# Editing a nanobody against an Mth938-like protein

Target, an Mth938-like domain-containing protein from Hyphomicrobiales: MSHRGSILALPSGIRAITLDNITDIDAALIDLALAEPAGLDILIIGSGAQLTPISLTHKNKLKAAGVGCETMATGAAVRTYNLLTDEGRRAGALLIAVA

Starting binder, a 117-residue nanobody (VHH): EVQLVESGGGLVQPGGSLRLSCAASGGTLNSYTVGWFRQAPGKEREFVAAINLSDGSTAYADSVKGRFTISADNSKNTAYLQMNSLKPEDTAVYYCAKKGQYSPNDWGQGTLVTVSS

The predicted pose of the binder on its target:
């Protein structure tokens, strides 16, 4: 039942996703984050074992919608996300699994 | 506090056009990100379009890109959503909302758009 896959964590809930590589992010995942009912301040991207940047298209879409974006290795992303939510920020995280 | 009121919805045939308005009162929109969202019956609310009024940048959901245009008129304190080439799948209640320090997701009553032959 549990799976060691990638996740999208949003203030409205956490979802399992089947994305193995950050370069395979589709617009639907970005649009889902942007649909947050109470809004989203920042989306933390955990790109896997190593930092891999997201496409400029996705980055610019988030920026235009008023959502900050920070990309890092997934382990660091988890820690950063936890700190932001503990501080009361409306943070999301898109975390690519590390095998 | 800034209040937003949606208007401009209605019944339109497939392929038609509508312009929705998001009028602000009680303050100005000039430093906010304004977004349009929609909710079809039995579905969750989804993102449609946003405009960042501090720099004029825009974002669109993939399902509406190329067909919808978001804009703003500061002199009228109003944001607009021009919807062209409408499809039955665009049928929904449309809401505008602002993001900012004071009321980041202050939703109004919405305006109904029905696309049907």
């Amino acid at each position: 039942m549990s799976h060691r896959g990638s996740i999208l964590a949003l203030p409205s809930g956490i979802r399992a996703i089947t994305l193995d590589n950050i370069t395979d992010i589709d617009a639907a995942l970005i649009d889902l984050a942007l649909a947050e009912p109470a809004g989203l301040d920042i989306l933390i991207i955990g790109s896997g074992a190593q930092l891999t940047p997201i496409s400029l298209t996705h980055k610019n879409k988030l920026k235009a919608a008023g959502v900050g974006c920070e990309t890092m290795a997934t382990g660091a992303a988890v820690r950063t996300y936890n700190l932001l939510t503990d501080e009361g920020r409306r943070a999301g995280a898109l975390l690519i699994a590390v095998a | 506090e800034v209040q937003l009121v949606e208007s401009g919805g209605g019944l339109v045939q497939p392929g038609g056009s509508l312009r929705l308005s998001c009028a602000a009162s009680g303050g100005t929109l000039n430093s906010y990100t304004v977004g349009w969202f929609r909710q079809a019956p039995g579905k969750e609310r989804e993102f449609v379009a946003a405009i960042n009024l501090s720099d004029g940048s825009t974002a669109y959901a993939d399902s509406v890109k190329g067909r919808f245009t978001i804009s703003a008129d500061n002199s009228k304190n109003t944001a607009y959503l021009q919807m062209n080439s409408l499809k039955p799948e665009d049928t929904a209640v449309y809401y505008c909302a602002k993001k900012g320090q004071y009321s980041p997701n202050d939703w109004g009553q919405g305006t109904l758009v029905t696309v049907s032959s």

The site on the target combines helical residues, including Leu34, Ala35, Lys61, Lys63, Ala64 and Ala65, with loop residues, including Glu36 to Asp41, Gly66, Arg89 and Arg90. Numbering runs sequentially along each chain, without an antibody scheme.

The starting binder touches the Lys61 to Ala65 stretch through CDR1 and CDR2, two of its three binding loops. Its framework residue Phe47 rests on target Leu34 and Ala35, while Lys99 in CDR3 hydrogen-bonds to the backbone of target Leu40.

All structures and binding effects here are model predictions, and experiments could show something different. Each trial is compared with the baseline, the best design up to that point.

## 1. What do asparagine 52 to glutamate and threonine 58 to phenylalanine do?

Result: Predicted binding is weaker. In the baseline, CDR2 residue Asn52 lies against target Ala64, which Thr58 only grazes. The variant has no reliable pose, so its contacts cannot tell us which of the larger side chains is responsible.

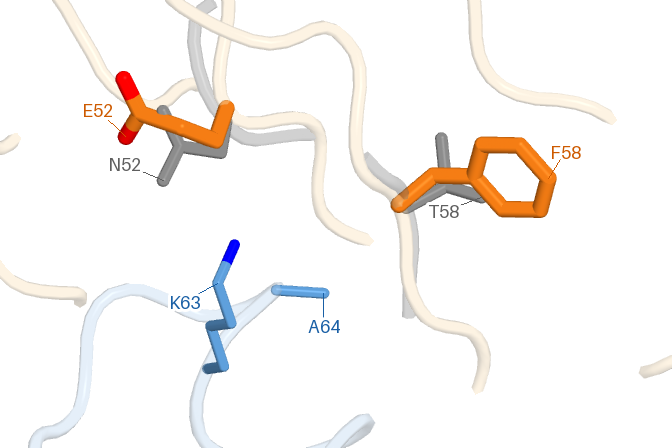
Asparagine 52 to glutamate and threonine 58 to phenylalanine near target Lys63 and Ala64, with old side chains gray, new ones orange and target residues blue. Only one of the repeated predictions is pictured each time, with dashes for its possible hydrogen bonds; a bond that most other predictions lack is treated as absent in the text.

## 2. What about asparagine 52 to aspartate?

Result: The edit is predicted to be neutral. Binder Asp52 forms a salt bridge, a pairing of opposite charges, with target Lys63, but gives up the contact with Ala64. The two changes may cancel, and the starting design remains the baseline.

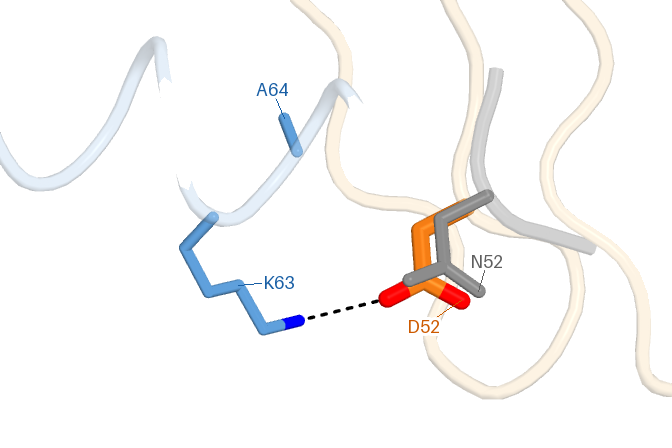
Asparagine 52 to aspartate, with target Lys63 and Ala64.

## 3. How do tyrosine 102 to asparagine and asparagine 105 to tyrosine fare?

Result: Predicted binding is much stronger, and both edits enter the baseline. Neither CDR3 position had a steady contact before. Now Asn102 hydrogen-bonds to target Arg89 and makes a backbone hydrogen bond with Arg90. Tyr105 pairs its backbone with that of target Ala38 and lies against Gly39, where the lack of a side chain leaves room for a ring.

CDR2 also gains polar contacts with target Lys63 and Ala64, while binder Asp62 loses a hydrogen bond to target Asp31. Engaging more of CDR3 plausibly explains the gain, though neither edit can claim it alone.

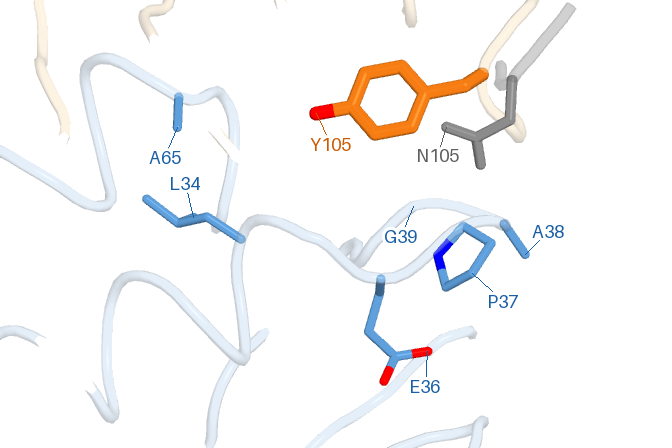
Asparagine 105 to tyrosine, with target Glu36 to Gly39.

## 4. What happens with threonine 33 to isoleucine?

Result: This edit is predicted to improve binding and is carried forward. Before and after, the CDR1 residue sits against target Ala65 and Gly66. Isoleucine keeps threonine's branched shape but replaces its hydroxyl with hydrocarbon, which probably suits this nonpolar patch. Binder Asp62 regains its bond to target Asp31, although the recent CDR2 contacts disappear.

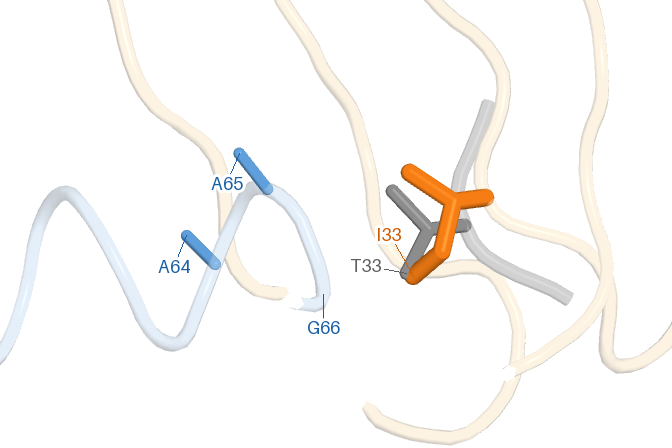
Threonine 33 to isoleucine, with target Ala64, Ala65 and Gly66.

## 5. Does lysine 99 to arginine make a difference?

Result: Predicted binding is about the same, so the baseline stands. Binder Lys99 by now forms a salt bridge with target Asp41. Arginine keeps it and adds hydrogen bonds to the target backbone at Leu40, Ala65 and Gly66. Its positive charge also comes close to target Arg90, which may offset those bonds.

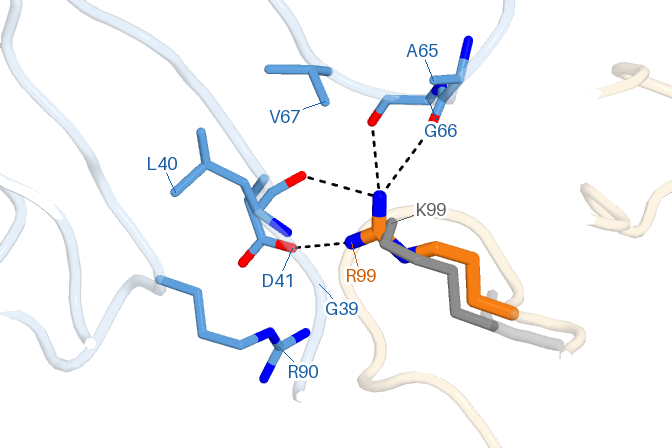
Lysine 99 to arginine, with target Leu40, Asp41, Ala65, Gly66 and Arg90.

## 6. And lysine 99 to tyrosine?

Result: The edit is predicted to be strongly deleterious. The salt bridge to target Asp41 is gone and the binder adopts a different pose, with Tyr99 touching target Ile7 and Val78 and hydrogen-bonding to the Gly5 backbone. The positive charge probably helps hold the original arrangement.

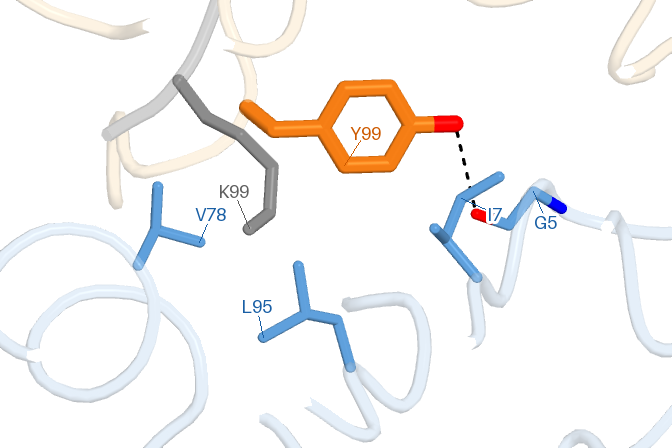
Lysine 99 to tyrosine, with the old binder laid onto the new pose near target Gly5, Ile7 and Val78.

## 7. What comes of combining asparagine 52 to aspartate with lysine 99 to arginine?

Result: The pair is computed to be favorable, and both edits join the baseline. This time binder Asp52 bridges to target Lys63 while staying against Ala64, and binder Asp55 pairs with the same lysine. Arg99 repeats its contacts from trial 5.

Each edit was neutral alone, although Asp52 was tested on an earlier baseline. They may support one another, or Asp52 may simply fit the updated binder better.

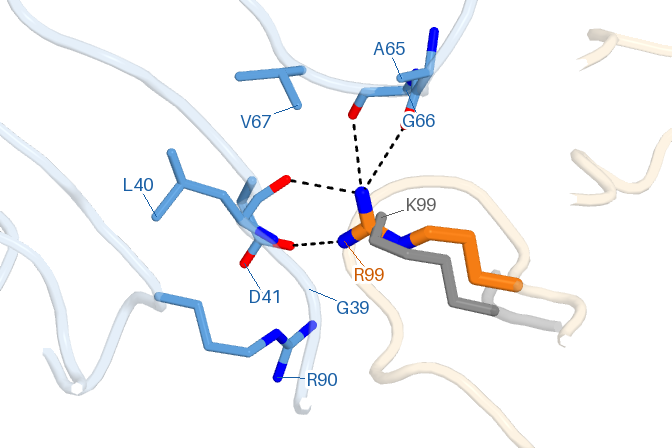
Lysine 99 to arginine, with target Leu40, Asp41, Ala65, Gly66 and Arg90.

## 8. What follows from aspartate 52 to serine and tyrosine 105 to proline?

Result: Together they are predicted to weaken binding sharply. Binder Ser52 only brushes target Ala64, and both salt bridges to Lys63 vanish. Pro105 touches target Ala38 and Gly39 but loses the backbone hydrogen bond, perhaps because proline has no backbone NH to donate. Framework contacts shift too, and the loss cannot be assigned to one edit.

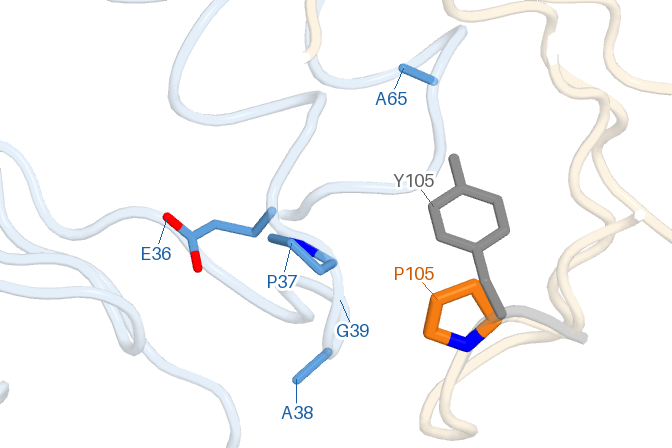
Tyrosine 105 to proline, with target Pro37, Ala38 and Gly39.

## 9. How does proline 104 to leucine compare?

Result: Predicted binding is weaker. Like the proline, binder Leu104 rests on target Arg90, and it also reaches Ala38. However, binder Asn102 loses its hydrogen bond to target Arg89. Proline's rigid ring may hold CDR3 in a shape that matters more than the extra contact.

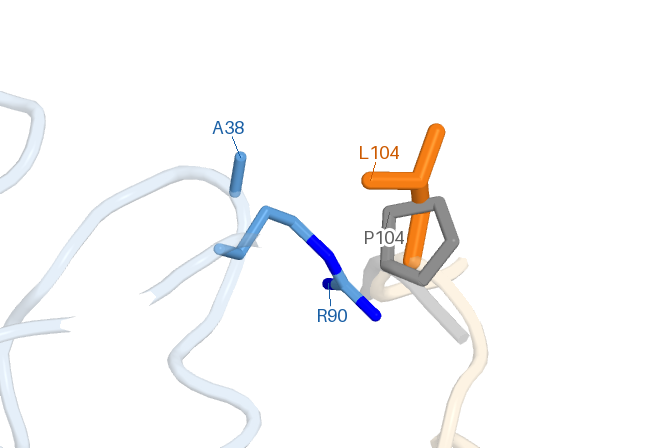
Proline 104 to leucine, with target Ala38 and Arg90.

## 10. What is the effect of threonine 58 to serine?

Result: The edit is predicted to be neutral and is not kept. Either side chain makes only marginal contact with target Ala64, so removing a methyl group from this CDR2 position likely changes little.

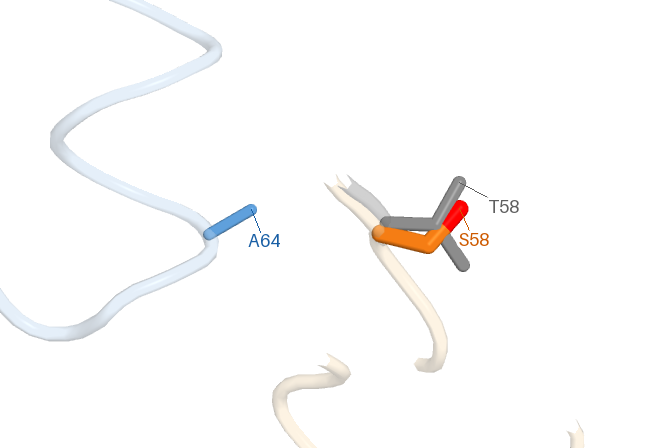
Threonine 58 to serine, with target Ala64.

## 11. Where does arginine 99 to asparagine lead?

Result: It is predicted to impair binding severely. Binder Arg99 ties together target Asp41 and three backbone sites, whereas the variant has no dependable pose. Asparagine is short and uncharged. Taken with the tyrosine result, this suggests that the position needs a long, positive side chain.

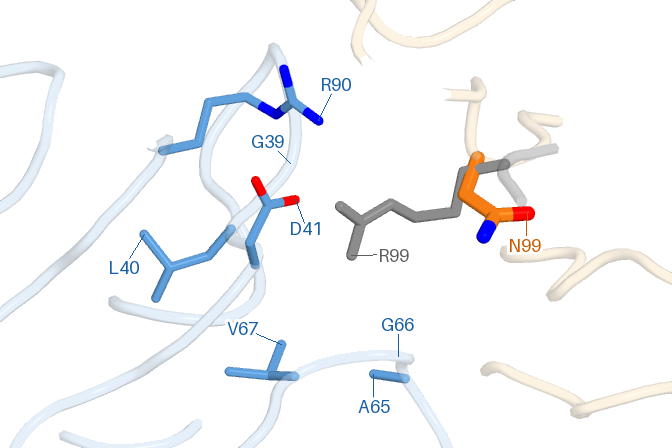
Arginine 99 to asparagine, laid onto the earlier design's pose near target Leu40, Asp41, Ala65 and Gly66.

## 12. What do isoleucine 33 to leucine and proline 104 to asparagine bring?

Result: The combination is computed to be highly unfavorable. Binder Leu33 keeps target Ala65 but loses Gly66, and Asn104 replaces the proline's packing against target Arg90 with a hydrogen bond. Binder Ser57 and Ala59 settle against Ala64, but both Lys63 salt bridges and the bond from Arg99 to Gly66 are lost. Altered branching at 33, a looser CDR3, or both could be the cause.

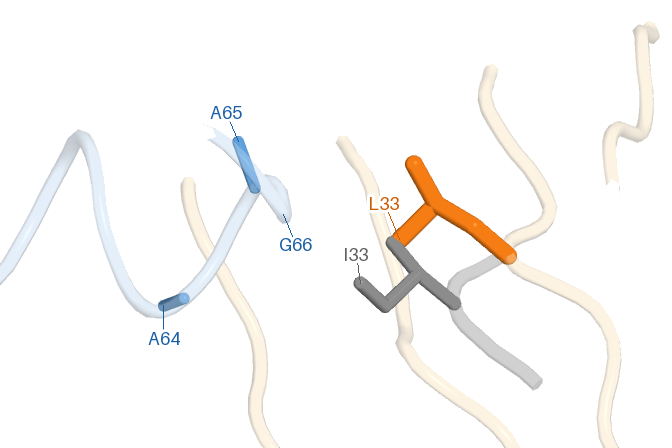
Isoleucine 33 to leucine, with target Ala64, Ala65 and Gly66.

## 13. How does serine 57 to phenylalanine turn out?

Result: Predicted binding is much weaker. Ser57 in CDR2 hardly reaches target Ala64, while Phe57 lies against Asn60, Lys63 and Ala64. Binder Asp62 also gains a salt bridge with target Lys61. These added contacts do not explain the decline.

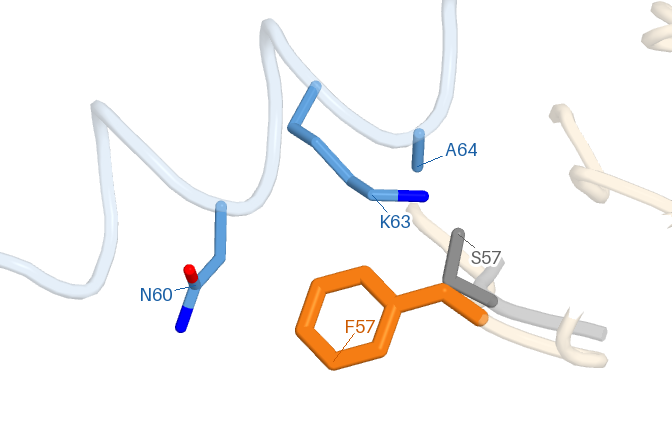
Serine 57 to phenylalanine, with target Asn60, Lys63 and Ala64.

## 14. What about asparagine 102 to aspartate with proline 104 to leucine?

Result: The pair is predicted to weaken binding greatly. Binder Leu104 still touches target Arg90, but Asp102 has neither of the asparagine's bonds to Arg89 and Arg90 and only skims target Asp41. The drop exceeds that for Leu104 alone, suggesting that aspartate adds a cost. Despite the nearby arginines, its negative charge may be repelled by Asp41.

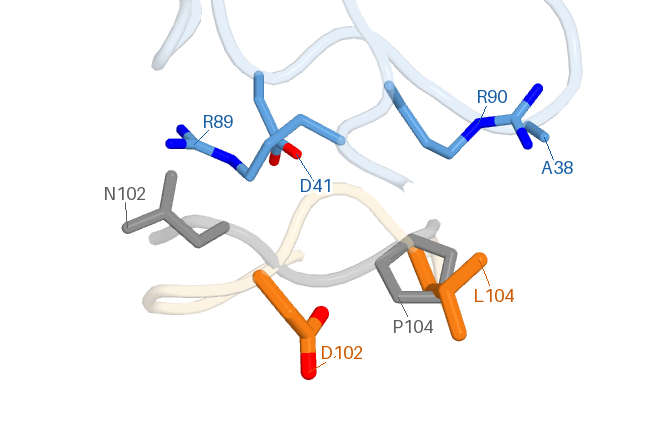
Asparagine 102 to aspartate and proline 104 to leucine, with target Asp41, Arg89 and Arg90.

## 15. What happens with serine 103 to arginine and tyrosine 105 to asparagine?

Result: These edits are predicted to be strongly deleterious, and no trustworthy pose emerges. Binder Ser103 sits at the edge of target Ala38, Asp41 and Arg90, where an arginine could crowd the loop or repel Arg90. Asn105 restores a residue that made no steady contact in the starting design, in place of the ring against target Gly39. Their separate effects are unknown.

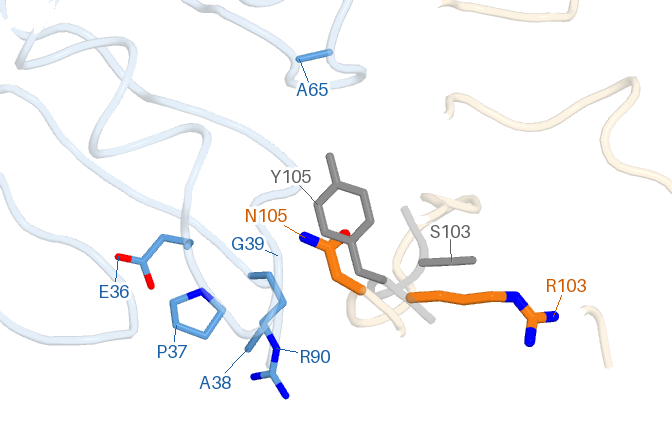
Serine 103 to arginine and tyrosine 105 to asparagine, with target Ala38, Gly39 and Arg90.

## 16. What does tyrosine 105 to glycine do?

Result: Predicted binding is far weaker, again without a reliable pose. This edit isolates position 105. Glycine could in principle keep the backbone bond to target Ala38, so the tyrosine side chain probably matters, by covering target Gly39 or by steadying CDR3.

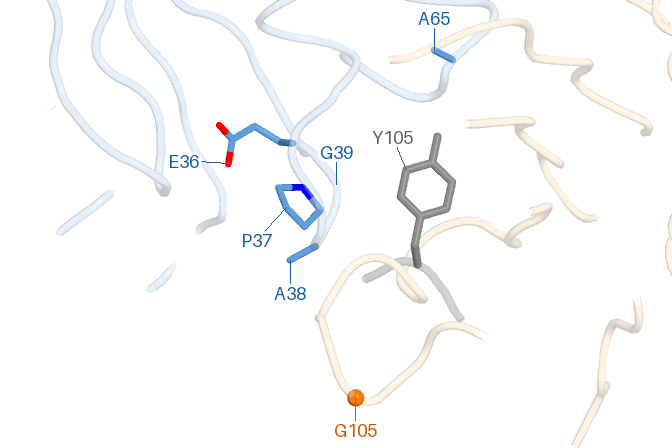
Tyrosine 105 to glycine, laid onto the earlier design's pose near target Pro37, Ala38 and Gly39.

## What this target wants from a binder

The best design comes from trial 7 and carries Ile33, Asp52, Arg99, Asn102 and Tyr105. Its interface is modelled with confidence, and its predicted binding is much stronger than that of the starting design.

Final binder: EVQLVESGGGLVQPGGSLRLSCAASGGTLNSYIVGWFRQAPGKEREFVAAIDLSDGSTAYADSVKGRFTISADNSKNTAYLQMNSLKPEDTAVYYCAKRGQNSPYDWGQGTLVTVSS

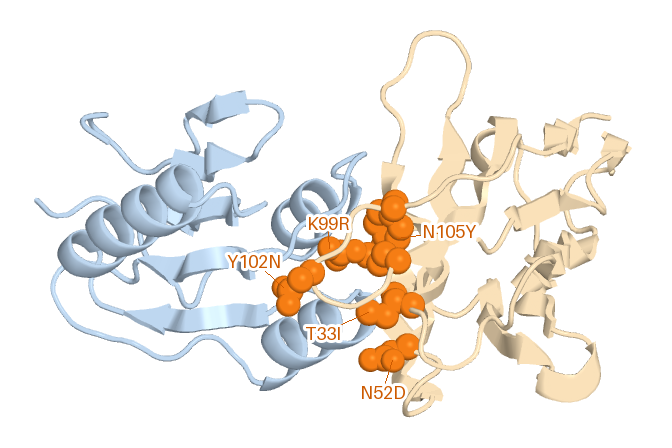
The final complex, with the target pale blue, the binder pale orange and side chains that differ from the start as orange spheres.

The predictions favor a CDR3 fitted closely to the target's loops. That means a long, positive residue at 99 for target Asp41, a neutral amide at 102 for Arg89 and Arg90, proline at 104, and tyrosine at 105 against Ala38 and Gly39.

Along the Lys61 to Gly66 stretch, they favor nonpolar isoleucine at binder position 33 and, in the company of Arg99, aspartate at 52, which shares target Lys63 with Asp55. Position 58 accepts serine or threonine. Framework residues Phe37, Phe47 and Trp107 cover target Leu34, Ala35 and Pro37, though no trial edits them.

The predictions argue against removing the charge at 99, replacing Pro104, stripping the side chain from 105, or putting a bulky ring at 57. Aspartate at 102 also looks costly. Extra contacts alone do not assure stronger predicted binding, as Leu104 and Phe57 both show.